Q: The target is a DUF4375 domain-containing protein, with this sequence: MTQKPTKNSTMPPSKTAMNKQVLDKVSTEHANEILKRLADEDAKISKRIEELALEYLMEVDPDGIAENVFCDLDILDVEDVWKNSGSTRYGYVDPYELAFEMFEEALEPYIDDLRKCQELSMDEKAKLHCMGILKGIDQFEREATTEFKDWAVDDPYENFIQVFEEWKNENMNPKNLEEMDEFIKINFPKWYRSVLEE

The starting minibinder is: DEERAALAQKARSLFNRFQVAFKQYLRRRRRARERLEEAEEDGASEEDRELMAAAARRFLRRMLRKALDFYEEYEEVVEALQ

Modelled complex:
Amino acid sequence: MTQKPTKNSTMPPSKTAMNKQVLDKVSTEHANEILKRLADEDAKISKRIEELALEYLMEVDPDGIAENVFCDLDILDVEDVWKNSGSTRYGYVDPYELAFEMFEEALEPYIDDLRKCQELSMDEKAKLHCMGILKGIDQFEREATTEFKDWAVDDPYENFIQVFEEWKNENMNPKNLEEMDEFIKINFPKWYRSVLEE
Amino acid sequence: DEERAALAQKARSLFNRFQVAFKQYLRRRRRARERLEEAEEDGASEEDRELMAAAARRFLRRMLRKALDFYEEYEEVVEALQ
């Protein structure tokens, strides 16, 4: 006599918000299998799953970020300031204001990466992104020799403060706040006093 | 509930982004005022100073609009919570 195996499948009994409550009760092993099956079924979903997985798996290198930030700021071209400032049909464009907008635009991809980490609750990675961006801005202020800097006198400091505040206001981890404070105190002493006063 | 908590977190984030943008607006407003004062001290013509002031107003209006966009979205989320 052979005994047939009994298959048991248990679903949550709740009938409300099933999508969310079901996912909360799925084991890690079954969640992995569900993701693999979804990835096999649809190429767009597969790409989205890979993007999210890489965001969680990617190590953040603050020194690499700092180098990229510095390079992206260092290539900002004073000729673009000259060509696009002055009289326009909507009035005069101040070259200092244009340079500030160019500076902000260059930082935007890095700030977007920082925000993405915060949205995904990756607090350590958000801190490391912030540290890298601050370091790259400071390097530009200290080391860059481009004529663009003549129009961006205050922009390194003001964007440094804005990036720090962007991270700090969303940070819920007191340990990371202490580590960031120590990092700024050690590495950027000239701006540290201004950070405290602002 | 879970949906209400997500809206509350969204509201907090929008208000935080408003605060950051508004502080930057205030810093740039101060810089624009300082540049106008320096131009006057350096003997810039009234015509040049008027052009600078008009440019500053347009730039600062754009910056303020960015901050107010966050605040208006924040208000919409808060209203949904009530």
């Amino acid at each position: 006599m052979t005994q047939k195996p009994t298959k048991n499948s248990t679903m949550p009994p709740s009938k409300t918000a099933m999508n969310k409550q079901v996912l909360d009760k799925v084991s890690t092993e079954h969640a992995n299998e569900i993701l693999k099956r979804l990835a096999d079924e649809d190429a767009k979903i597969s790409k989205r799953i890979e993007e999210l997985a890489l965001e969680y798996l990617m190590e953040v290198d603050p020194d690499g970020i700092a180098e990229n930030v510095f390079c992206d700021l260092d290539i900002l071209d004073v000729e673009d300031v000259w060509k696009n400032s002055g009289s326009t049909r909507y009035g005069y464009v101040d070259p200092y204001e244009l340079a500030f907008e160019m500076f902000e635009e260059a930082l935007e991809p890095y700030i977007d990466d920082l925000r993405k980490c915060q949205e995904l609750s990756m607090d350590e990675k958000a801190k490391l992104h912030c540290m890298g961006i601050l370091k790259g801005i400071d390097q530009f202020e200290r080391e860059a020799t481009t004529e663009f800097k003549d129009w961006a006198v205050d922009d390194p400091y003001e964007n440094f403060i804005q990036v720090f505040e962007e991270w700090k206001n969303e940070n819920m981890n007191p340990k990371n706040l202490e580590e960031m404070d120590e990092f700024i105190k050690i590495n950027f002493p000239k701006w540290y006093r201004s950070v405290l006063e602002e | 509930d879970e949906e209400r908590a997500a809206l509350a977190q969204k509201a907090r984030s929008l208000f935080n982004r408003f605060q950051v943008a508004f502080k930057q607006y205030l810093r740039r407003r101060r810089r624009a005022r300082e540049r106008l004062e320096e131009a006057e001290e350096d003997g810039a013509s009234e015509e040049d100073r008027e052009l600078m002031a008009a440019a500053a107003r347009r730039f600062l209006r754009r910056m303020l609009r960015k901050a107010l966009d966050f605040y208006e979205e924040y208000e919409e989320v808060v209203e949904a919570l009530q």

A: All structures and binding outcomes here are a model's predictions, not experimental measurements.

Q: What does A to S at position 55, in the binder's second helix, do?

A: The mutation is predicted to be beneficial. Alanine rests against the target's Y92. Serine keeps that contact, and its hydroxyl adds hydrogen bonds to the target's E97 and the backbone of D94. These probably outweigh the loss of a salt bridge from binder R35 to E97. This design becomes the reference, the best so far, on which further mutations are made.

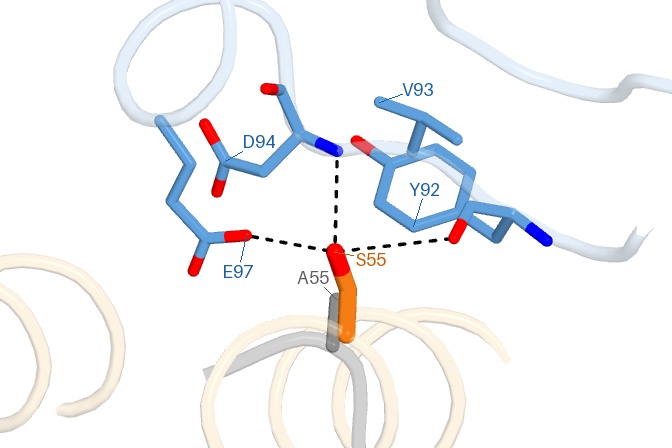
A to S at position 55, with the old side chain gray, the new one orange, and target residues Y92, V93, D94 and E97 blue. Only one of the repeated predictions is pictured each time, with dashes for its possible hydrogen bonds; some don't hold up in repeat predictions, and the text doesn't count them.

Q: What about N to I at position 16 with R to Y at position 27, both in the first helix?

A: Predicted affinity falls sharply, so neither is kept. In the reference, binder N16 hydrogen-bonds to target N169 and E170, while binder R27 forms salt bridges with target E165 and E198. The model cannot place the mutant reliably, so its contacts are unknown. Removing polar partners from an acidic surface is a plausible cause, but the trial does not separate the two mutations.

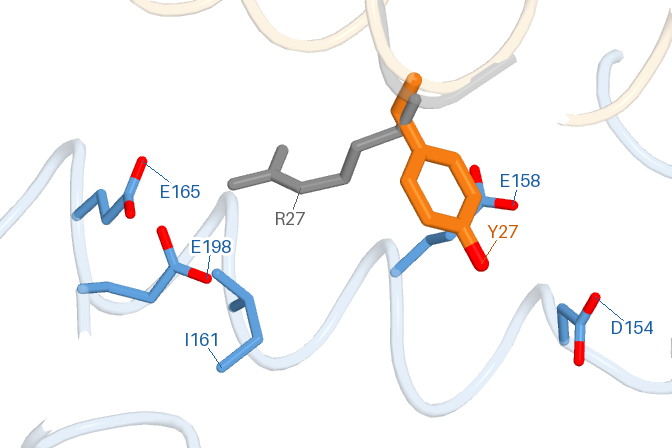
R to Y at position 27, near target E158, I161, E165 and E198.

Q: And R to H at position 62, in the second helix?

A: That design is far inferior by the score, and arginine stays. Binder R62 forms a salt bridge with target E101, whereas the shorter, mostly uncharged histidine finds no lasting partner. The first helix's contacts also change, with binder K23 losing its bridge to target E165. This suggests that R62 helps hold the wider interface in place.

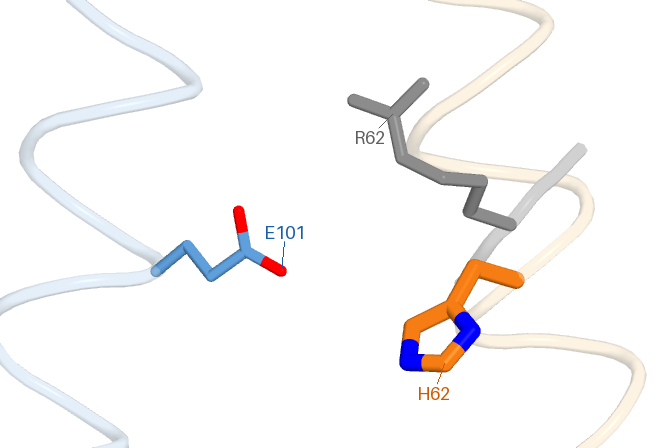
R to H at position 62, with target E101.

Q: How does Q to K at position 9 fare together with Q to M at position 24?

A: The pair is more likely to bind, by the model, and both first-helix mutations enter the reference. Q9 has no persistent contact, but lysine hydrogen-bonds to target S121 and the backbones of Q118 and E119. At position 24, methionine gives up glutamine's hydrogen bonds to target E158 and Q162, still lies against both and F100, and also reaches N159. Lysine's reach or methionine's flexible, nonpolar packing could explain the gain, and neither can be credited alone.

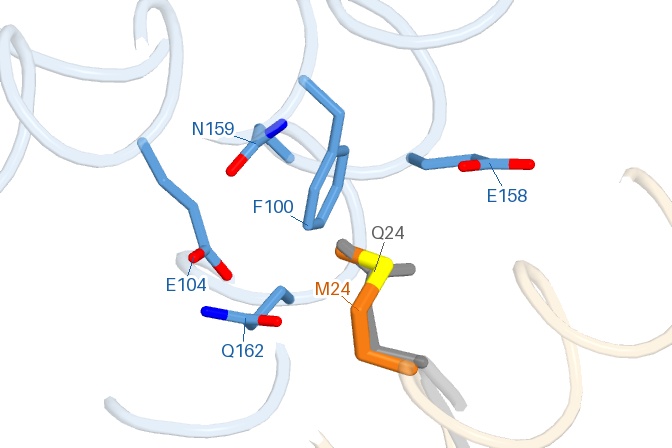
Q to M at position 24, among target F100, E158, N159 and Q162.

Q: What happens with R to S at position 12?

A: It is predicted to be neutral, and the reference stands. This first-helix arginine only grazes target N169, E170 and M172, so little seems lost when serine makes no stable contact.

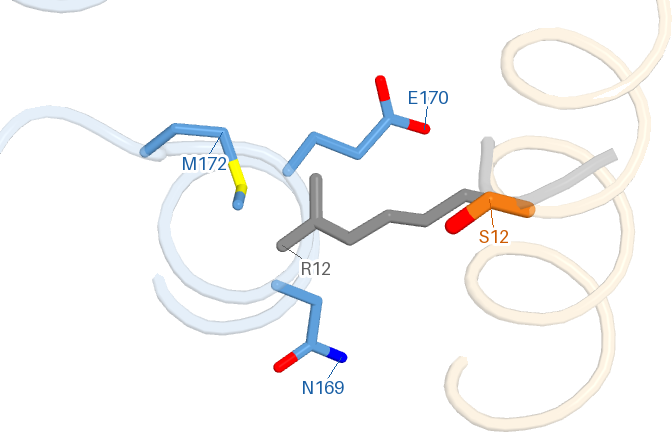
R to S at position 12, near target N169, E170 and M172.

Q: What of R to Q at position 17 with R to W at position 28?

A: Together they are predicted to be deleterious and are dropped. Both sit in the first helix. Glutamine at 17 relieves the closeness of two positive charges, binder R17 and target R115, but sacrifices salt bridges to target E119 and E166. Tryptophan at 28 lies against target E97 and F100, without arginine's bridges to D155 and E158. The lost charge pairs or the added bulk may be responsible.

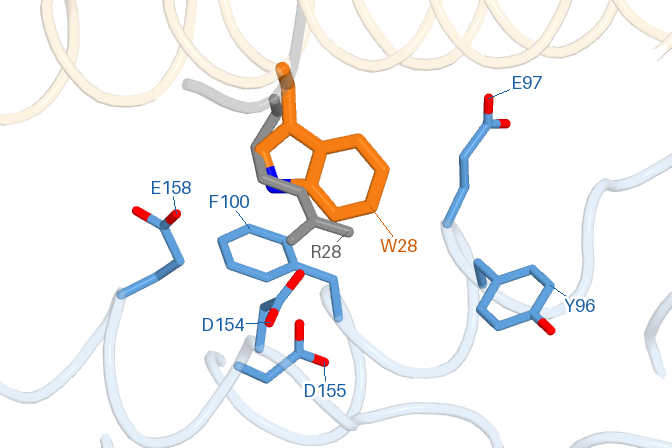
R to W at position 28, with target E97, F100, D155 and E158.

Q: And R to Q at position 28 by itself?

A: Predicted affinity rises, and Q28 joins the reference. Glutamine stays against target F100 and replaces the bridges to D155 and E158 with a hydrogen bond to E158. Binder R31 also settles against E158. Position 28 therefore appears not to need a charge, and a smaller polar side chain may fit better. The previous trial's decline more likely comes from tryptophan itself or from losing R17.

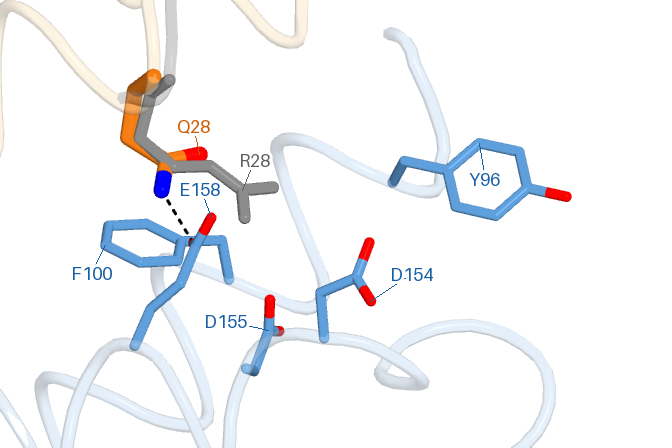
R to Q at position 28, with target F100, D155 and E158.

Q: Does M to L at position 63 matter?

A: The design is about level by the score, so methionine is retained. Either side chain reaches from the second helix to target F100, and their similar size and hydrophobicity probably let them serve equally.

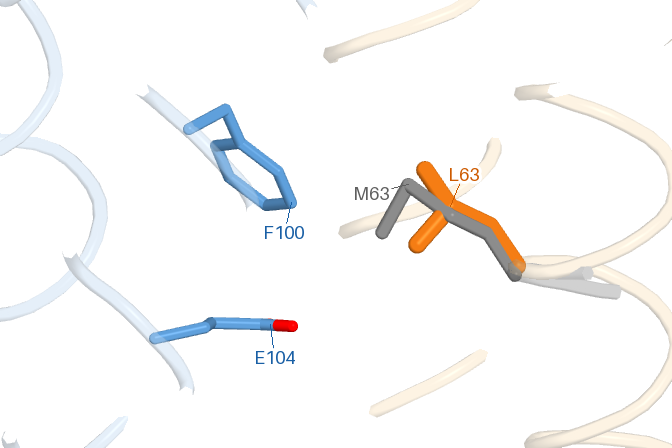
M to L at position 63, beside target F100 and E104.

Q: How about E to A at position 79?

A: Predicted affinity holds steady, and the reference is unchanged. Near the end of the second helix, neither residue engages the target.

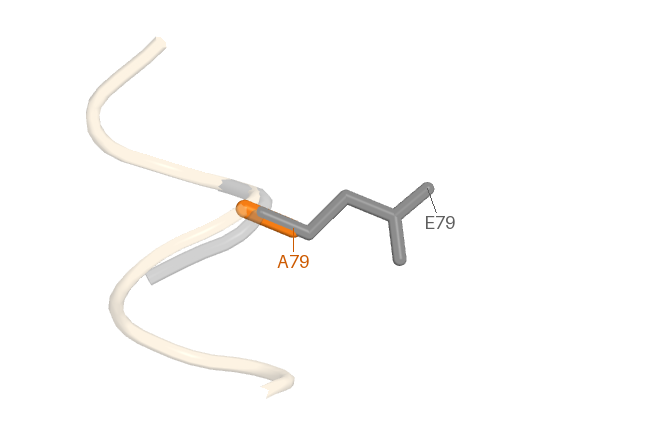
E to A at position 79, with no target residue close enough to draw.

Q: What comes of F to I at position 59 with M to W at position 63?

A: By the model, this design is much less likely to bind, and it is set aside. In the reference's second helix, F59 lies across target E97, F100 and E101, and M63 also meets F100. The mutant has no dependable placement from which to read new contacts. Exchanging a flat ring for a branched side chain while enlarging its neighbour may spoil the fit around F100, though either mutation could dominate.

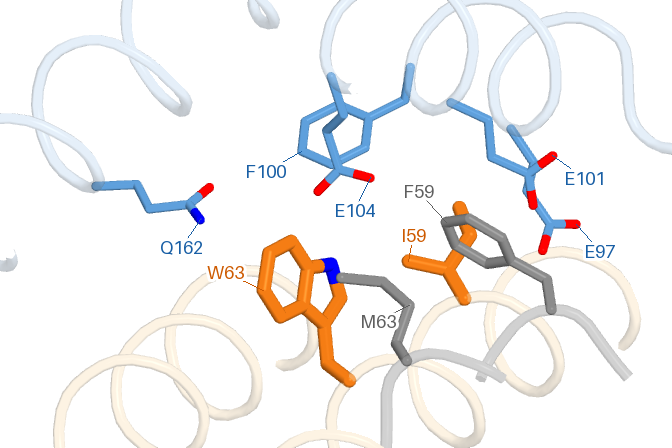
F to I at position 59 and M to W at position 63, around target E97, F100 and E101.

Q: And F to Y at position 22?

A: The prediction is neutral, so phenylalanine remains. This first-helix ring has no sustained contact with the target, with or without the hydroxyl.

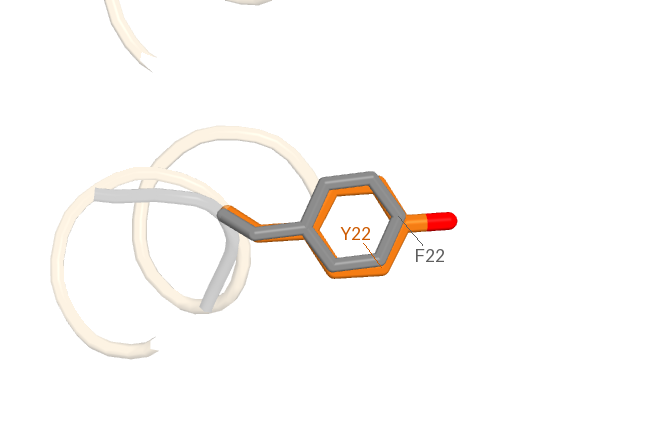
F to Y at position 22, with no target residue near enough to show.

Q: What does E to A at position 2 do?

A: It leaves predicted affinity about the same and is not adopted. At the start of the first helix, glutamate sits near the similarly charged target D24, which alanine only brushes. Any repulsion there seems too weak to matter.

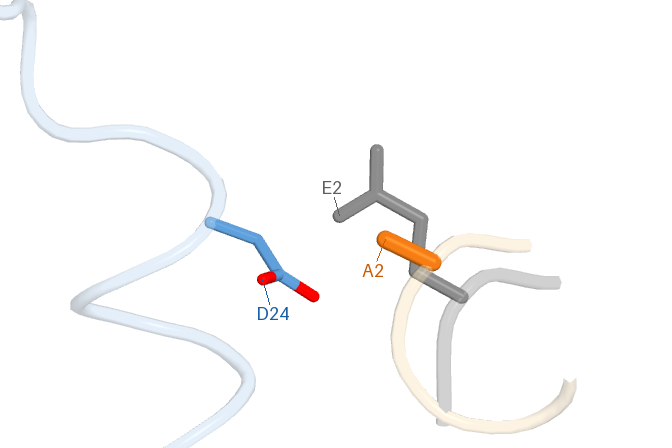
E to A at position 2, beside target D24.

Q: How does R to Y at position 17 do with M to L at position 63?

A: The combination is predicted to be strongly deleterious, and the reference keeps both residues. The binder shifts on the target. Tyrosine loses arginine's bridges to target E119 and E166, instead lying against E166, N169 and E170 and hydrogen-bonding to E170. Leucine now scarcely reaches target F100. Since the leucine mutation is neutral alone, tyrosine is the likelier cause, although the two may interact. Both trials that replace R17 fare worse, consistent with its salt bridges mattering.

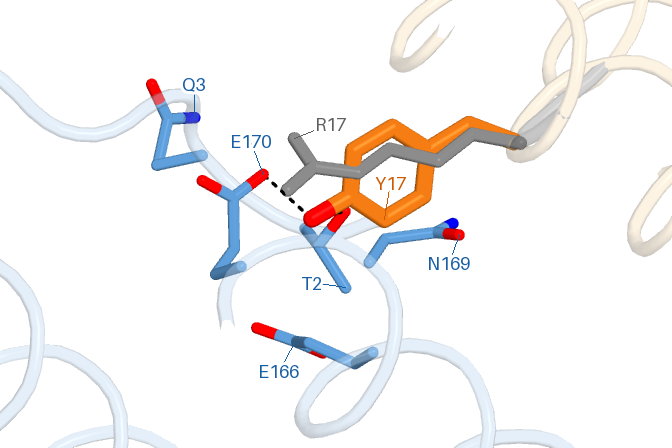
R to Y at position 17, with the old binder laid onto the new pose, near target E166, N169 and E170.

Q: What about A to R at position 80?

A: The design is about as likely to bind, by the model, and alanine stays. Even the long arginine finds no regular target partner from this end of the second helix.

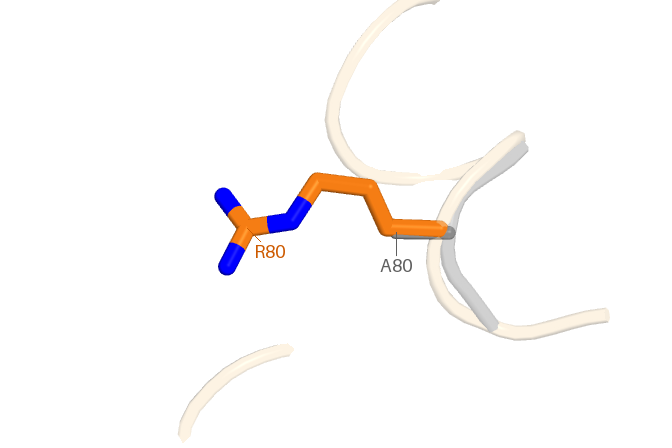
A to R at position 80, with no target residue within drawing range.

Q: And E to D at position 72?

A: This mutation is also predicted to be neutral and is not carried forward. It shortens an acidic side chain in the second helix, and neither version holds a contact with the target.

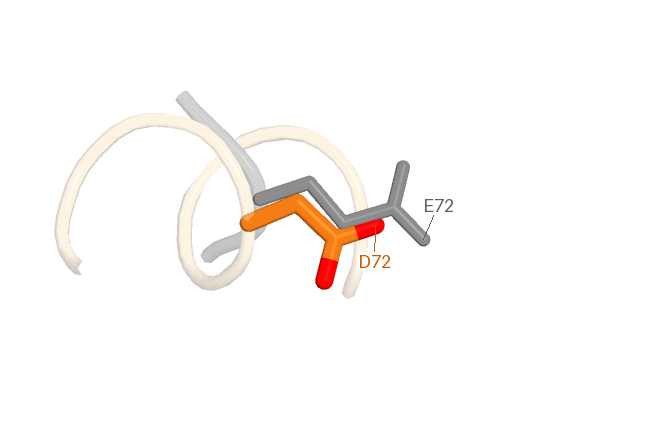
E to D at position 72, with no target residue close enough to appear.

Q: Which design is best overall?

A: The one combining Q to K at position 9, Q to M at position 24, R to Q at position 28 and A to S at position 55. It is far superior to the start by the score, and its interface is confidently predicted.

Its sequence is: DEERAALAKKARSLFNRFQVAFKMYLRQRRRARERLEEAEEDGASEEDRELMAASARRFLRRMLRKALDFYEEYEEVVEALQ

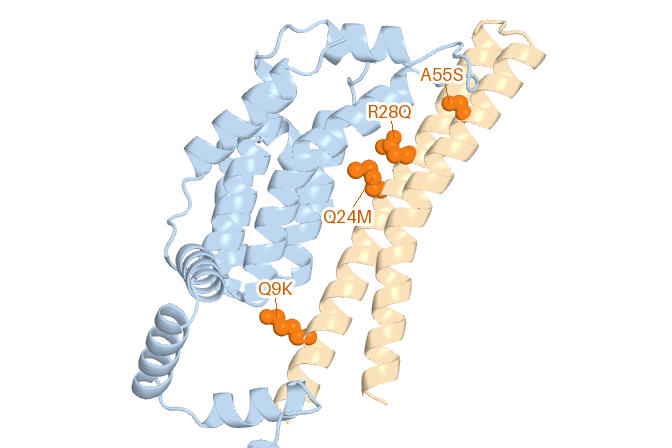
The final complex, with the target pale blue, the binder pale orange and the side chains that differ from the start as orange spheres.

Q: What does this target want from a binder?

A: The predictions favor long, positive side chains facing its acidic surface. The best support is for binder R62 against target E101, followed by binder R17 against target E119 and E166. Binder K23, R27, R31, R35 and K66 supply further salt bridges.

Around target F100, they favor nonpolar packing from binder F59, M24 and either methionine or leucine at 63. Neutral hydrogen bonders suit other sites: serine at 55 for target D94 and E97, and glutamine rather than arginine at 28 for target E158. Binder K9 and N16 add hydrogen bonds, though, like M24, R27 and F59, they are changed only in pairs.

The predictions argue against histidine at 62, against replacing R17, and against the paired mutations at 16 and 27 or at 59 and 63. Tryptophan at 28 or 63 appears only in inferior designs. Mutations at the fringe or away from the interface, at 2, 12, 22, 72, 79 and 80, make little predicted difference.